# Editing an antibody against a MafI family immunity protein

The target is a MafI family immunity protein from Enterobacterales: MFAERIISFGRKLNGKLDQGLLDGALDYIKFNEEPLALEILCDHICEYDINVSQAEYDEVIELAKDMGFDINDAPYKHMKDLVI

The starting binder is an antibody Fv: VH: EVQLVESGGGLVQPGKSLKLSCEASGFKFDYFRMHWVRQAPGRGLESVAYIRHSEGRIKYADAVKGRFTVSRDNAKNLLFLQMNILKSEDTAMYYCARLHPPLHYWGQGTMVTVSS VL: DIQMTQSPSSLPASLGDRVTINCQASQDISKNINWYQQKPGKAPKLLIYYASRLADGVPSRFSGSGSGRDSSFTISSLESEDIGSYYCQQDRDYLVTFGPGTKLEIK

Folding the sequences together gives this model.
Amino acid sequence: MFAERIISFGRKLNGKLDQGLLDGALDYIKFNEEPLALEILCDHICEYDINVSQAEYDEVIELAKDMGFDINDAPYKHMKDLVI
Amino acid sequence: EVQLVESGGGLVQPGKSLKLSCEASGFKFDYFRMHWVRQAPGRGLESVAYIRHSEGRIKYADAVKGRFTVSRDNAKNLLFLQMNILKSEDTAMYYCARLHPPLHYWGQGTMVTVSS
Amino acid sequence: DIQMTQSPSSLPASLGDRVTINCQASQDISKNINWYQQKPGKAPKLLIYYASRLADGVPSRFSGSGSGRDSSFTISSLESEDIGSYYCQQDRDYLVTFGPGTKLEIK
Repeated sequence: MFAERIISFGRKLNGKLDQGLLDGALDYIKFNEEPLALEILCDHICEYDINVSQAEYDEVIELAKDMGFDINDAPYKHMKDLVI
Repeated sequence: EVQLVESGGGLVQPGKSLKLSCEASGFKFDYFRMHWVRQAPGRGLESVAYIRHSEGRIKYADAVKGRFTVSRDNAKNLLFLQMNILKSEDTAMYYCARLHPPLHYWGQGTMVTVSS
Repeated sequence: DIQMTQSPSSLPASLGDRVTINCQASQDISKNINWYQQKPGKAPKLLIYYASRLADGVPSRFSGSGSGRDSSFTISSLESEDIGSYYCQQDRDYLVTFGPGTKLEIK
């Protein structure tokens, strides 16, 4: 259910996030660890200061909410500082 | 420049407690997951604890579960390791680390010796 | 915890040799494996991440490969500054684990 949404969001980071880091985060989907995949992907966004569009931010926040994450906690709270 | 400075190590008797600190500078500390890693003299590296940017997820190595507690104070750029019920096998150099490819940063380490 | 093993434990080699270190995980880790070098008295240094990608500033004589449970690390032509200990490390879980290490020595 969430796997396709996580992959779709991750594809929008091509060219912005190092490919090894992107592939490594998405690998968790293959292990049926979708929450870990999203957490690590968002950790990378914050740790590497990856700028995101408003649309990308809105997408990942809705995904995080739907998966039961607290969007007032890191990394999600820091990602709004990266919206261009 | 990124710096991680550990402190609080020393010689302690088995069964006692010790608290390690790590002061971070040169980066936005609350943006990063942090790790404690230890190395016994003449031995390999062993992960001790993992903590995300906030208190939302913490993990411990099996050998220290129930005895050690990791925490952080993001306002002060501090990472802590509370070590209770210390055993001789806990004797090691303890490193504070930001394990974040393609660049990792490690502190200099602080030595903990647990001996009668 | 995911257990990591590593062979050989000690590796004497001559300058210019091609050296290979092997690592095995207790379960499938895909390509979530990193390789570190540690010089005596120093903190570890990341060389390879995601099985085969070079970390920033790492010479191209270092390489890595593998997937699943098995991976390897290679120095194509050993140089004197390559002396030290080498560790594989899984990066599949929140809590990372390391192999026991390989001590590389010039003979």

Heavy and light chain residues carry H: and L:, target residues have no prefix, and numbering is sequential along each chain. All structures and effects on binding here are computed predictions, with nothing measured at the bench.

The site is mostly helical and rich in acids. The heavy chain faces E39, D43, E47, Y48 and the stretch from D73 to H78, while the light chain mainly covers D18 through F31. Each design edits the best one so far, called the incumbent, and is compared with it.

## Design 1: H:R33N/H:S54L

Does H:R33N/H:S54L leave binding increased, decreased or unchanged?

Prediction: Decreased. In the incumbent, H:R33 in CDR-H1 forms salt bridges with D43 and E47, and H:S54 in CDR-H2 hydrogen-bonds to D73. The variant cannot be placed reliably on the target. Losing a positive charge among acids is a plausible cause, but the edits cannot be judged separately.

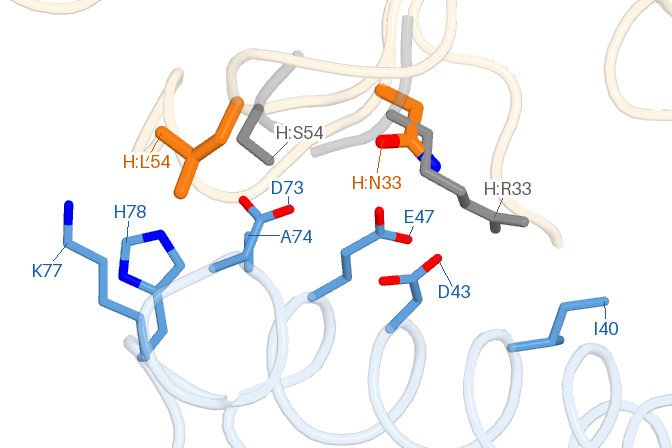
H:R33N/H:S54L near D43, E47 and D73, with old side chains gray, new ones orange and target residues blue. Dashes in these pictures mark polar contacts in a single prediction; the text follows the consensus of the predictions, so the two can differ.

## Design 2: L:Y50M

Suppose L:Y50M is introduced. What happens to binding?

Prediction: It probably weakens sharply. L:Y50 in CDR-L2 lies against G20, D23 and G24 and hydrogen-bonds to D27. Glycines leave a shallow patch on a helix, which seems to suit a flat ring. Methionine has neither ring nor hydroxyl, and no trustworthy complex emerges.

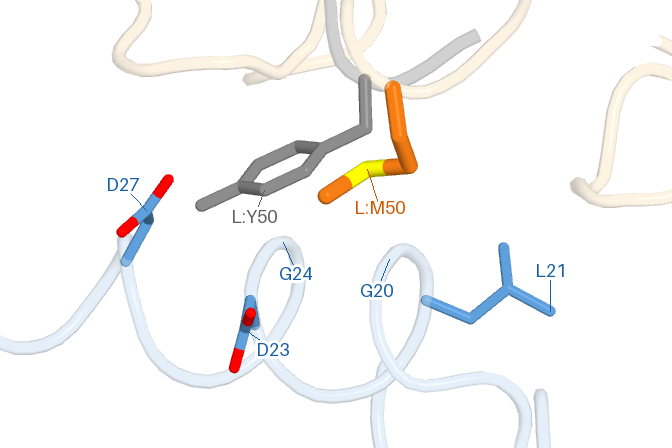
L:Y50M, overlaid on the incumbent's pose, near G20, D23, G24 and D27.

## Design 3: L:R92M

How does L:R92M affect recognition of the target?

Prediction: Recognition looks essentially the same. This CDR-L3 residue bonds to Y28 through its backbone, which may explain the tolerance. Methionine keeps that bond, still touches F31 and also leans on Y28, while L:N32 gains a hydrogen bond to D27. The incumbent stays.

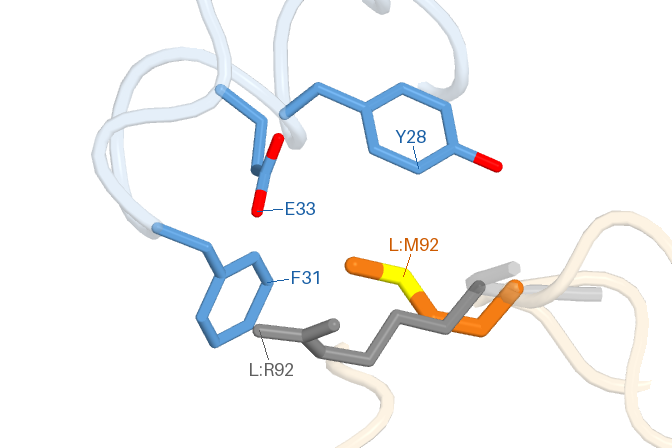
L:R92M beside Y28, F31 and E33.

## Design 4: H:R52T

Is the effect of H:R52T on affinity positive, negative or null?

Prediction: Negative. H:R52 in CDR-H2 rests against E39 and forms a salt bridge with D43. Threonine, short and neutral, makes no lasting contact. H:H100 picks up packing against H44, apparently too little to replace the charge pair.

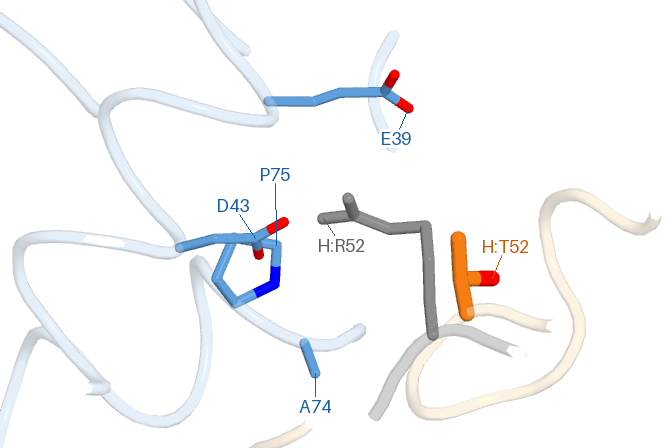
H:R52T near E39 and D43.

## Design 5: L:S30Y

With L:S30Y, is binding increased, decreased or unchanged?

Prediction: Decreased. L:S30 in CDR-L1 hydrogen-bonds to D27 and touches F31. Tyrosine packs against both but loses the bond, probably because its hydroxyl sits much farther from the backbone.

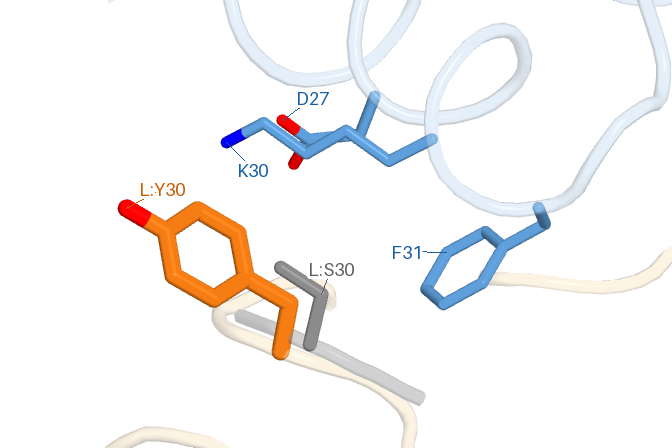
L:S30Y beside D27, K30 and F31.

## Design 6: H:Y31F

What becomes of binding if the antibody carries H:Y31F?

Prediction: It probably weakens. H:Y31 in CDR-H1 sits against C46 and H78. Phenylalanine removes only the hydroxyl, so that group seems to matter, but the variant's placement is too uncertain for contacts to show why.

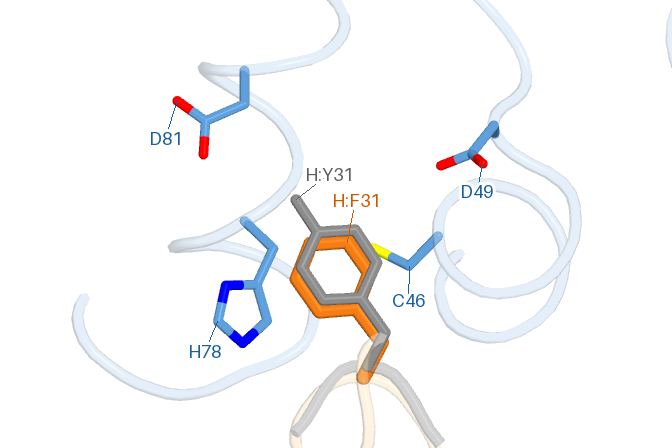
H:Y31F among C46, D49, H78 and D81.

## Design 7: L:S30T

What does L:S30T mean for recognition?

Prediction: Essentially no change. Threonine preserves the hydrogen bond to D27 and the contact with F31, adding packing against D27 and K30. Set beside the tyrosine result, this suggests that a hydroxyl near the backbone counts for more than bulk. Serine stays.

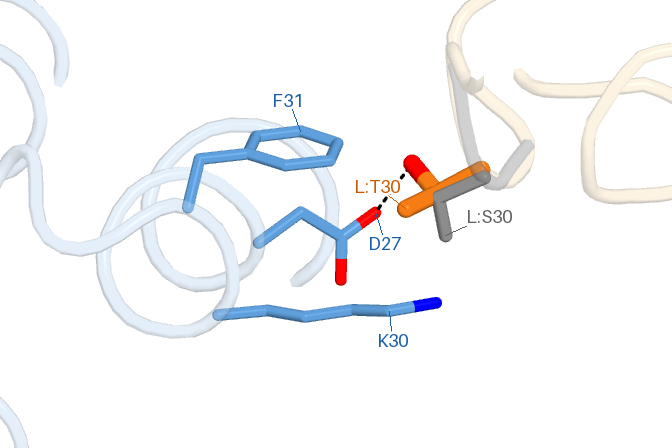
L:S30T next to D27, K30 and F31.

## Design 8: L:Y49L

Does L:Y49L have a positive, negative or null effect on affinity?

Prediction: Strongly negative. Although L:Y49 is a framework residue, it hydrogen-bonds to D18 and packs against D18 and L21. With leucine, no dependable binding arrangement is found. The position plausibly needs tyrosine's reach together with its polar tip.

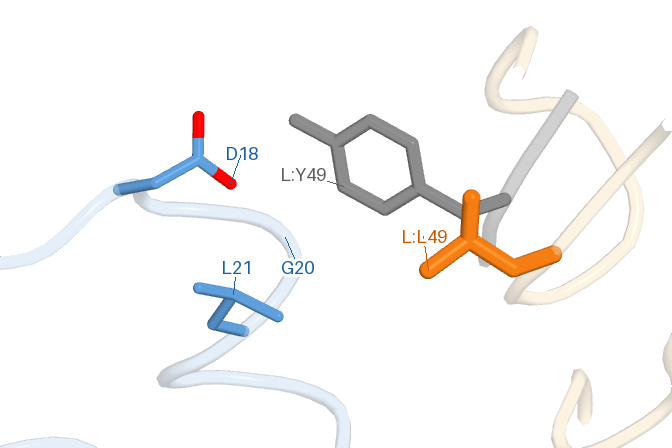
L:Y49L near D18, G20 and L21.

## Design 9: L:N32K

How would you classify binding after L:N32K: increased, decreased or unchanged?

Prediction: Increased. L:N32 in CDR-L1 only grazes G24, D27 and F31. Lysine hydrogen-bonds to the backbone of G24 and lies against D27 and Y28, so its longer chain seems to fill space that asparagine leaves open. This design becomes the incumbent.

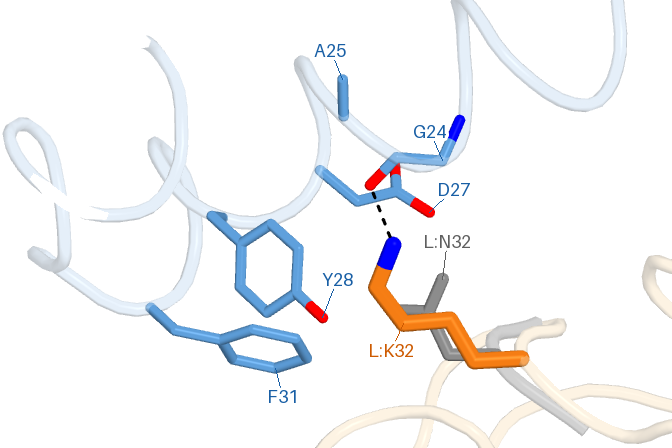
L:N32K among G24, D27, Y28 and F31.

## Design 10: L:Y50L

Suppose the incumbent receives L:Y50L. How does binding respond?

Prediction: It probably weakens. Leucine merely brushes G20 and G24 and cannot hydrogen-bond to D27. L:Y49 also loses its bond to D18, and packing lapses between L:R53 and G20 and between H:R52 and E39, although H:R98 gains a salt bridge to E47. As with methionine, hydrophobicity alone seems a poor substitute for tyrosine.

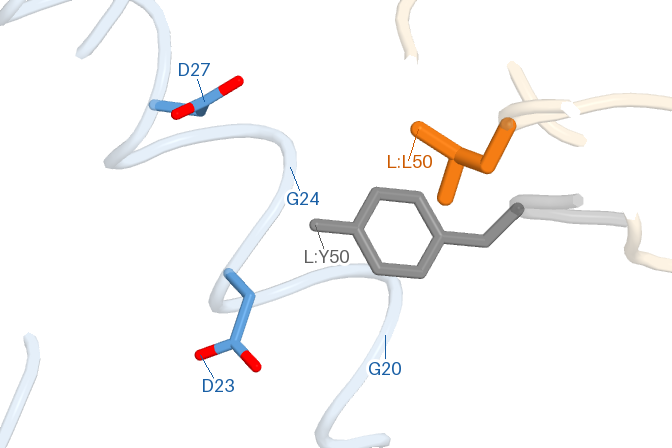
L:Y50L beside G20, D23, G24 and D27.

## Design 11: H:H100Y/L:Y49N

How well is the target recognised after H:H100Y/L:Y49N?

Prediction: Recognition suffers badly. H:H100 in CDR-H3 hydrogen-bonds to E47 and Y48, whereas tyrosine bonds to H44 and leaves Y48. The short L:N49 loses the bond to D18. Packing also falls away elsewhere, including that of H:P102 against Y48. Either edit, or both, could be responsible.

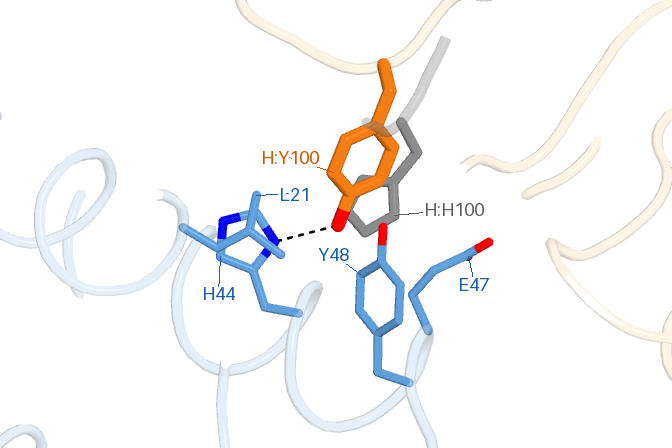
H:H100Y near H44, E47 and Y48.

## Design 12: H:G56K/L:I33L

For affinity, is H:G56K/L:I33L positive, negative or null?

Prediction: Positive. H:G56 in CDR-H2 has no stable contact, while lysine reaches D73 and forms a salt bridge. Neither L:I33 nor L:L33 engages the target, though L:Y50 gains packing against D27. The new charge pair is an appealing explanation, but an indirect effect of L:I33L remains possible. Both edits carry forward.

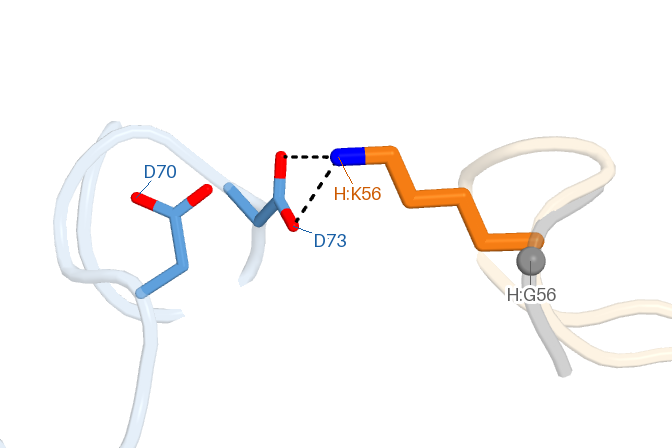
H:G56K near D70 and D73.

## Design 13: L:K32L

Is binding increased, decreased or unchanged by L:K32L?

Prediction: About unchanged. Leucine gives up the hydrogen bond to the G24 backbone but still packs against G24 and Y28, and L:S30 gains contact with D27 and a bond to K30. Filling this space may therefore matter more than charge. The incumbent keeps lysine.

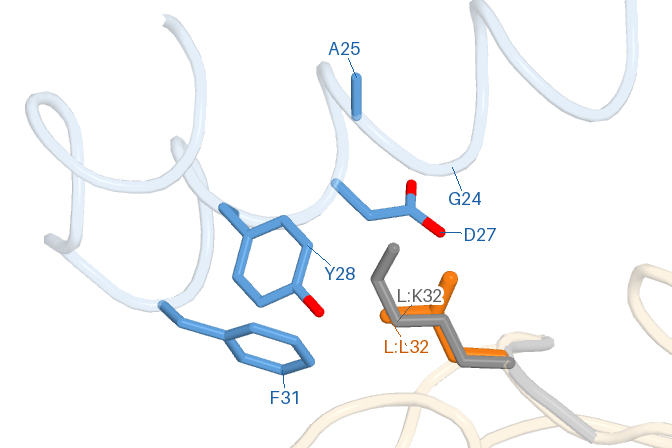
L:K32L beside G24, D27 and Y28.

## Design 14: L:D28S/L:Y94F

If L:D28S/L:Y94F is introduced, what happens to binding?

Prediction: It probably weakens greatly. In CDR-L1, serine loses the contact that L:D28 makes with F31. In CDR-L3, phenylalanine stays against L36 but lacks the hydrogen bond from L:Y94 to E39. With the edits made together, neither loss can be singled out as the cause.

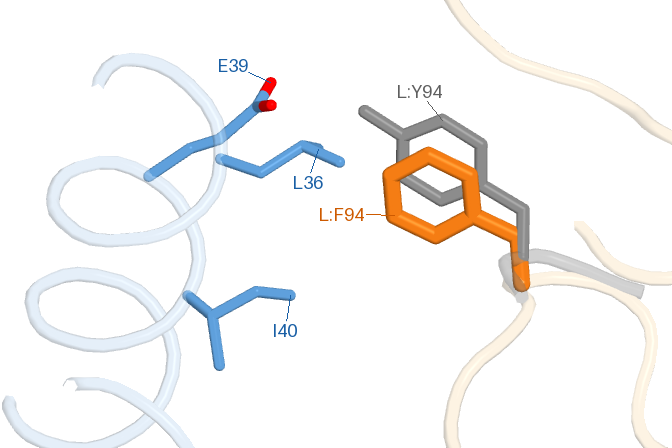
L:Y94F near L36, E39 and I40.

## Design 15: H:R52F

What does H:R52F do to recognition?

Prediction: Recognition suffers severely. Phenylalanine still touches E39 but forfeits arginine's salt bridges to E39 and D43. H:D30 also loses its backbone bond to H78, while H:R33 and H:K56 lose packing against D43 and D73, respectively. Since a small and a large neutral residue both fall short, the charge is probably what counts.

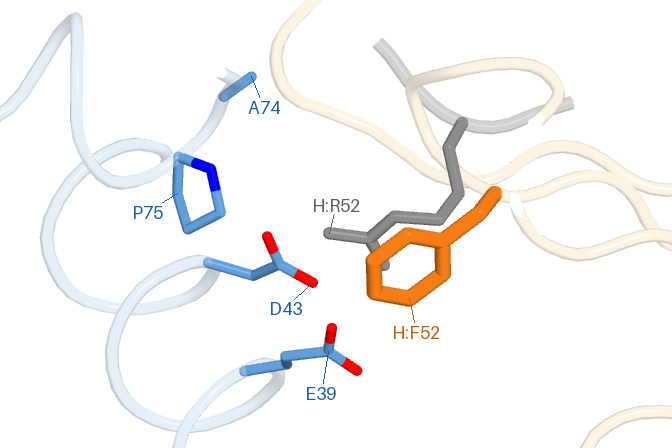
H:R52F beside E39, D43, A74 and P75.

## Design 16: H:Y31E

Would you call the effect of H:Y31E on affinity positive, negative or null?

Prediction: Strongly negative. In this incumbent, H:Y31 packs against C46 and H78 and hydrogen-bonds to D81, a bond that phenylalanine could not make either. Glutamate retains only the H78 contact and brings a negative charge close to D49, where repulsion is likely. The H:D30 bond to H78 and the H:R33 packing against D43 also disappear.

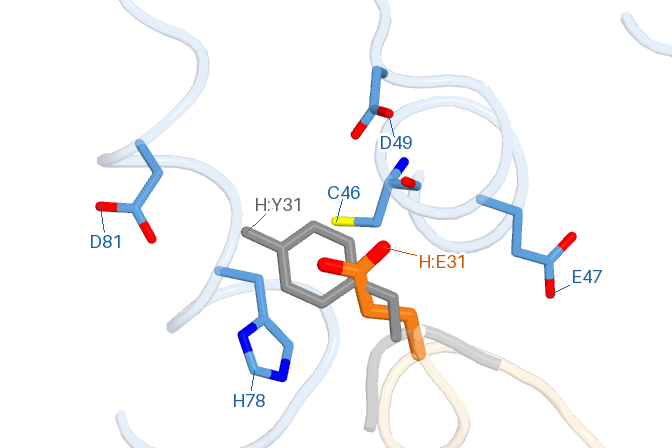
H:Y31E among C46, D49, H78 and D81.

## Design 17: H:P101G

After H:P101G, is binding increased, decreased or unchanged?

Prediction: Increased. The backbone of H:P101 in CDR-H3 hydrogen-bonds to Y48, whereas glycine only skims L21 and Y48. The backbone of H:L103 now bonds to Y48, and H:H100 stops packing against E47. Glycine's flexibility may let the loop settle more comfortably around Y48. The edit joins the incumbent.

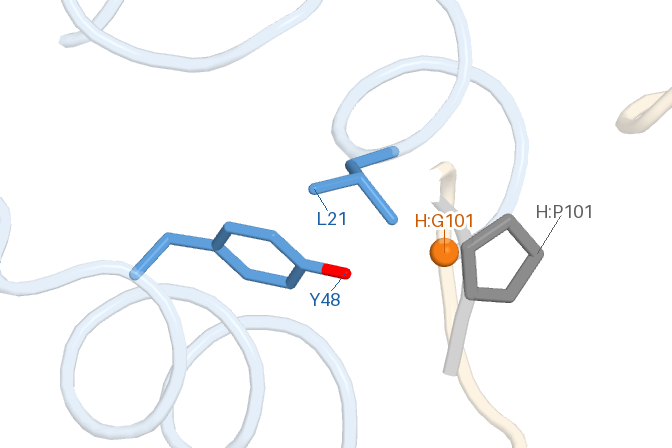
H:P101G near L21 and Y48.

## Design 18: L:Y94M

Suppose L:Y94M is made. What follows for binding?

Prediction: It likely improves. L:Y94 touches L36 and hydrogen-bonds to E39, while methionine makes no persistent contact. L:S30 trades packing against F31 for D27, L:K32 loses packing against G24, and H:K56 loses a salt bridge to D70. These contacts do not explain the gain, though they suggest the tyrosine's bond to E39 is dispensable here. The edit is kept.

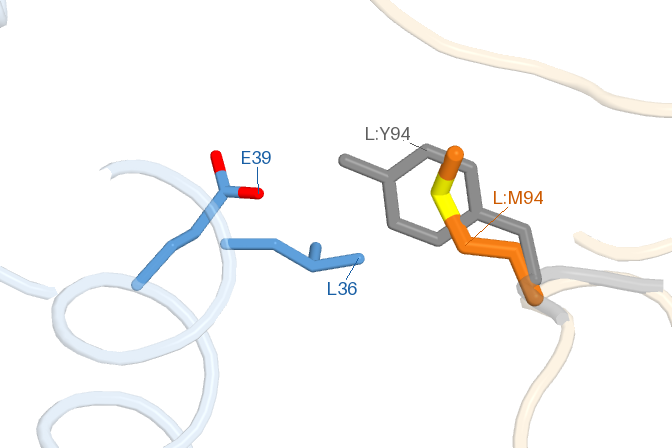
L:Y94M near L36 and E39.

## The resulting design

The best design carries H:G56K/H:P101G/L:N32K/L:I33L/L:Y94M and is predicted to bind far better than the starting antibody, with a confidently modelled interface.

Its sequence is: VH: EVQLVESGGGLVQPGKSLKLSCEASGFKFDYFRMHWVRQAPGRGLESVAYIRHSEKRIKYADAVKGRFTVSRDNAKNLLFLQMNILKSEDTAMYYCARLHGPLHYWGQGTMVTVSS VL: DIQMTQSPSSLPASLGDRVTINCQASQDISKKLNWYQQKPGKAPKLLIYYASRLADGVPSRFSGSGSGRDSSFTISSLESEDIGSYYCQQDRDMLVTFGPGTKLEIK

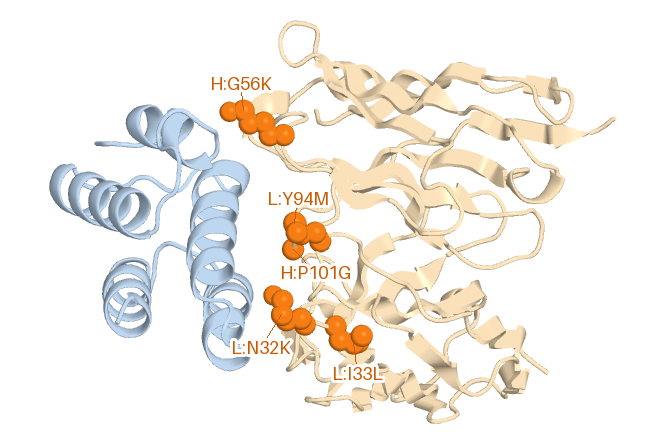
The whole final complex, with the target pale blue, the binder pale orange and side chains that differ from the start as orange spheres.

## What does this target want from a binder?

The predictions favor long, positive side chains facing the target's acids. H:R33 pairs with D43 and E47, H:R52 with E39 and D43, H:K56 with D73, H:R57 with E39, and L:R53 with D18. The evidence is clearest for H:R52, the only one of these edited alone.

They also favor tyrosine at H:Y31, L:Y49 and L:Y50, where a ring can pack while its hydroxyl reaches an aspartate. L:S30 suits a small hydroxyl-bearing residue, and L:K32 a side chain long enough to lie against Y28, with leucine serving about as well as lysine. CDR-H3 holds Y48 through backbone bonds and packing, and does better with glycine in place of H:P101. Methionine is preferred to L:Y94, for reasons that remain unclear.

The predictions argue against neutralising H:R52, replacing L:Y49 or L:Y50 with aliphatic residues, putting a bulky ring at L:S30, and either removing the hydroxyl of H:Y31 or placing an acid there, next to D49.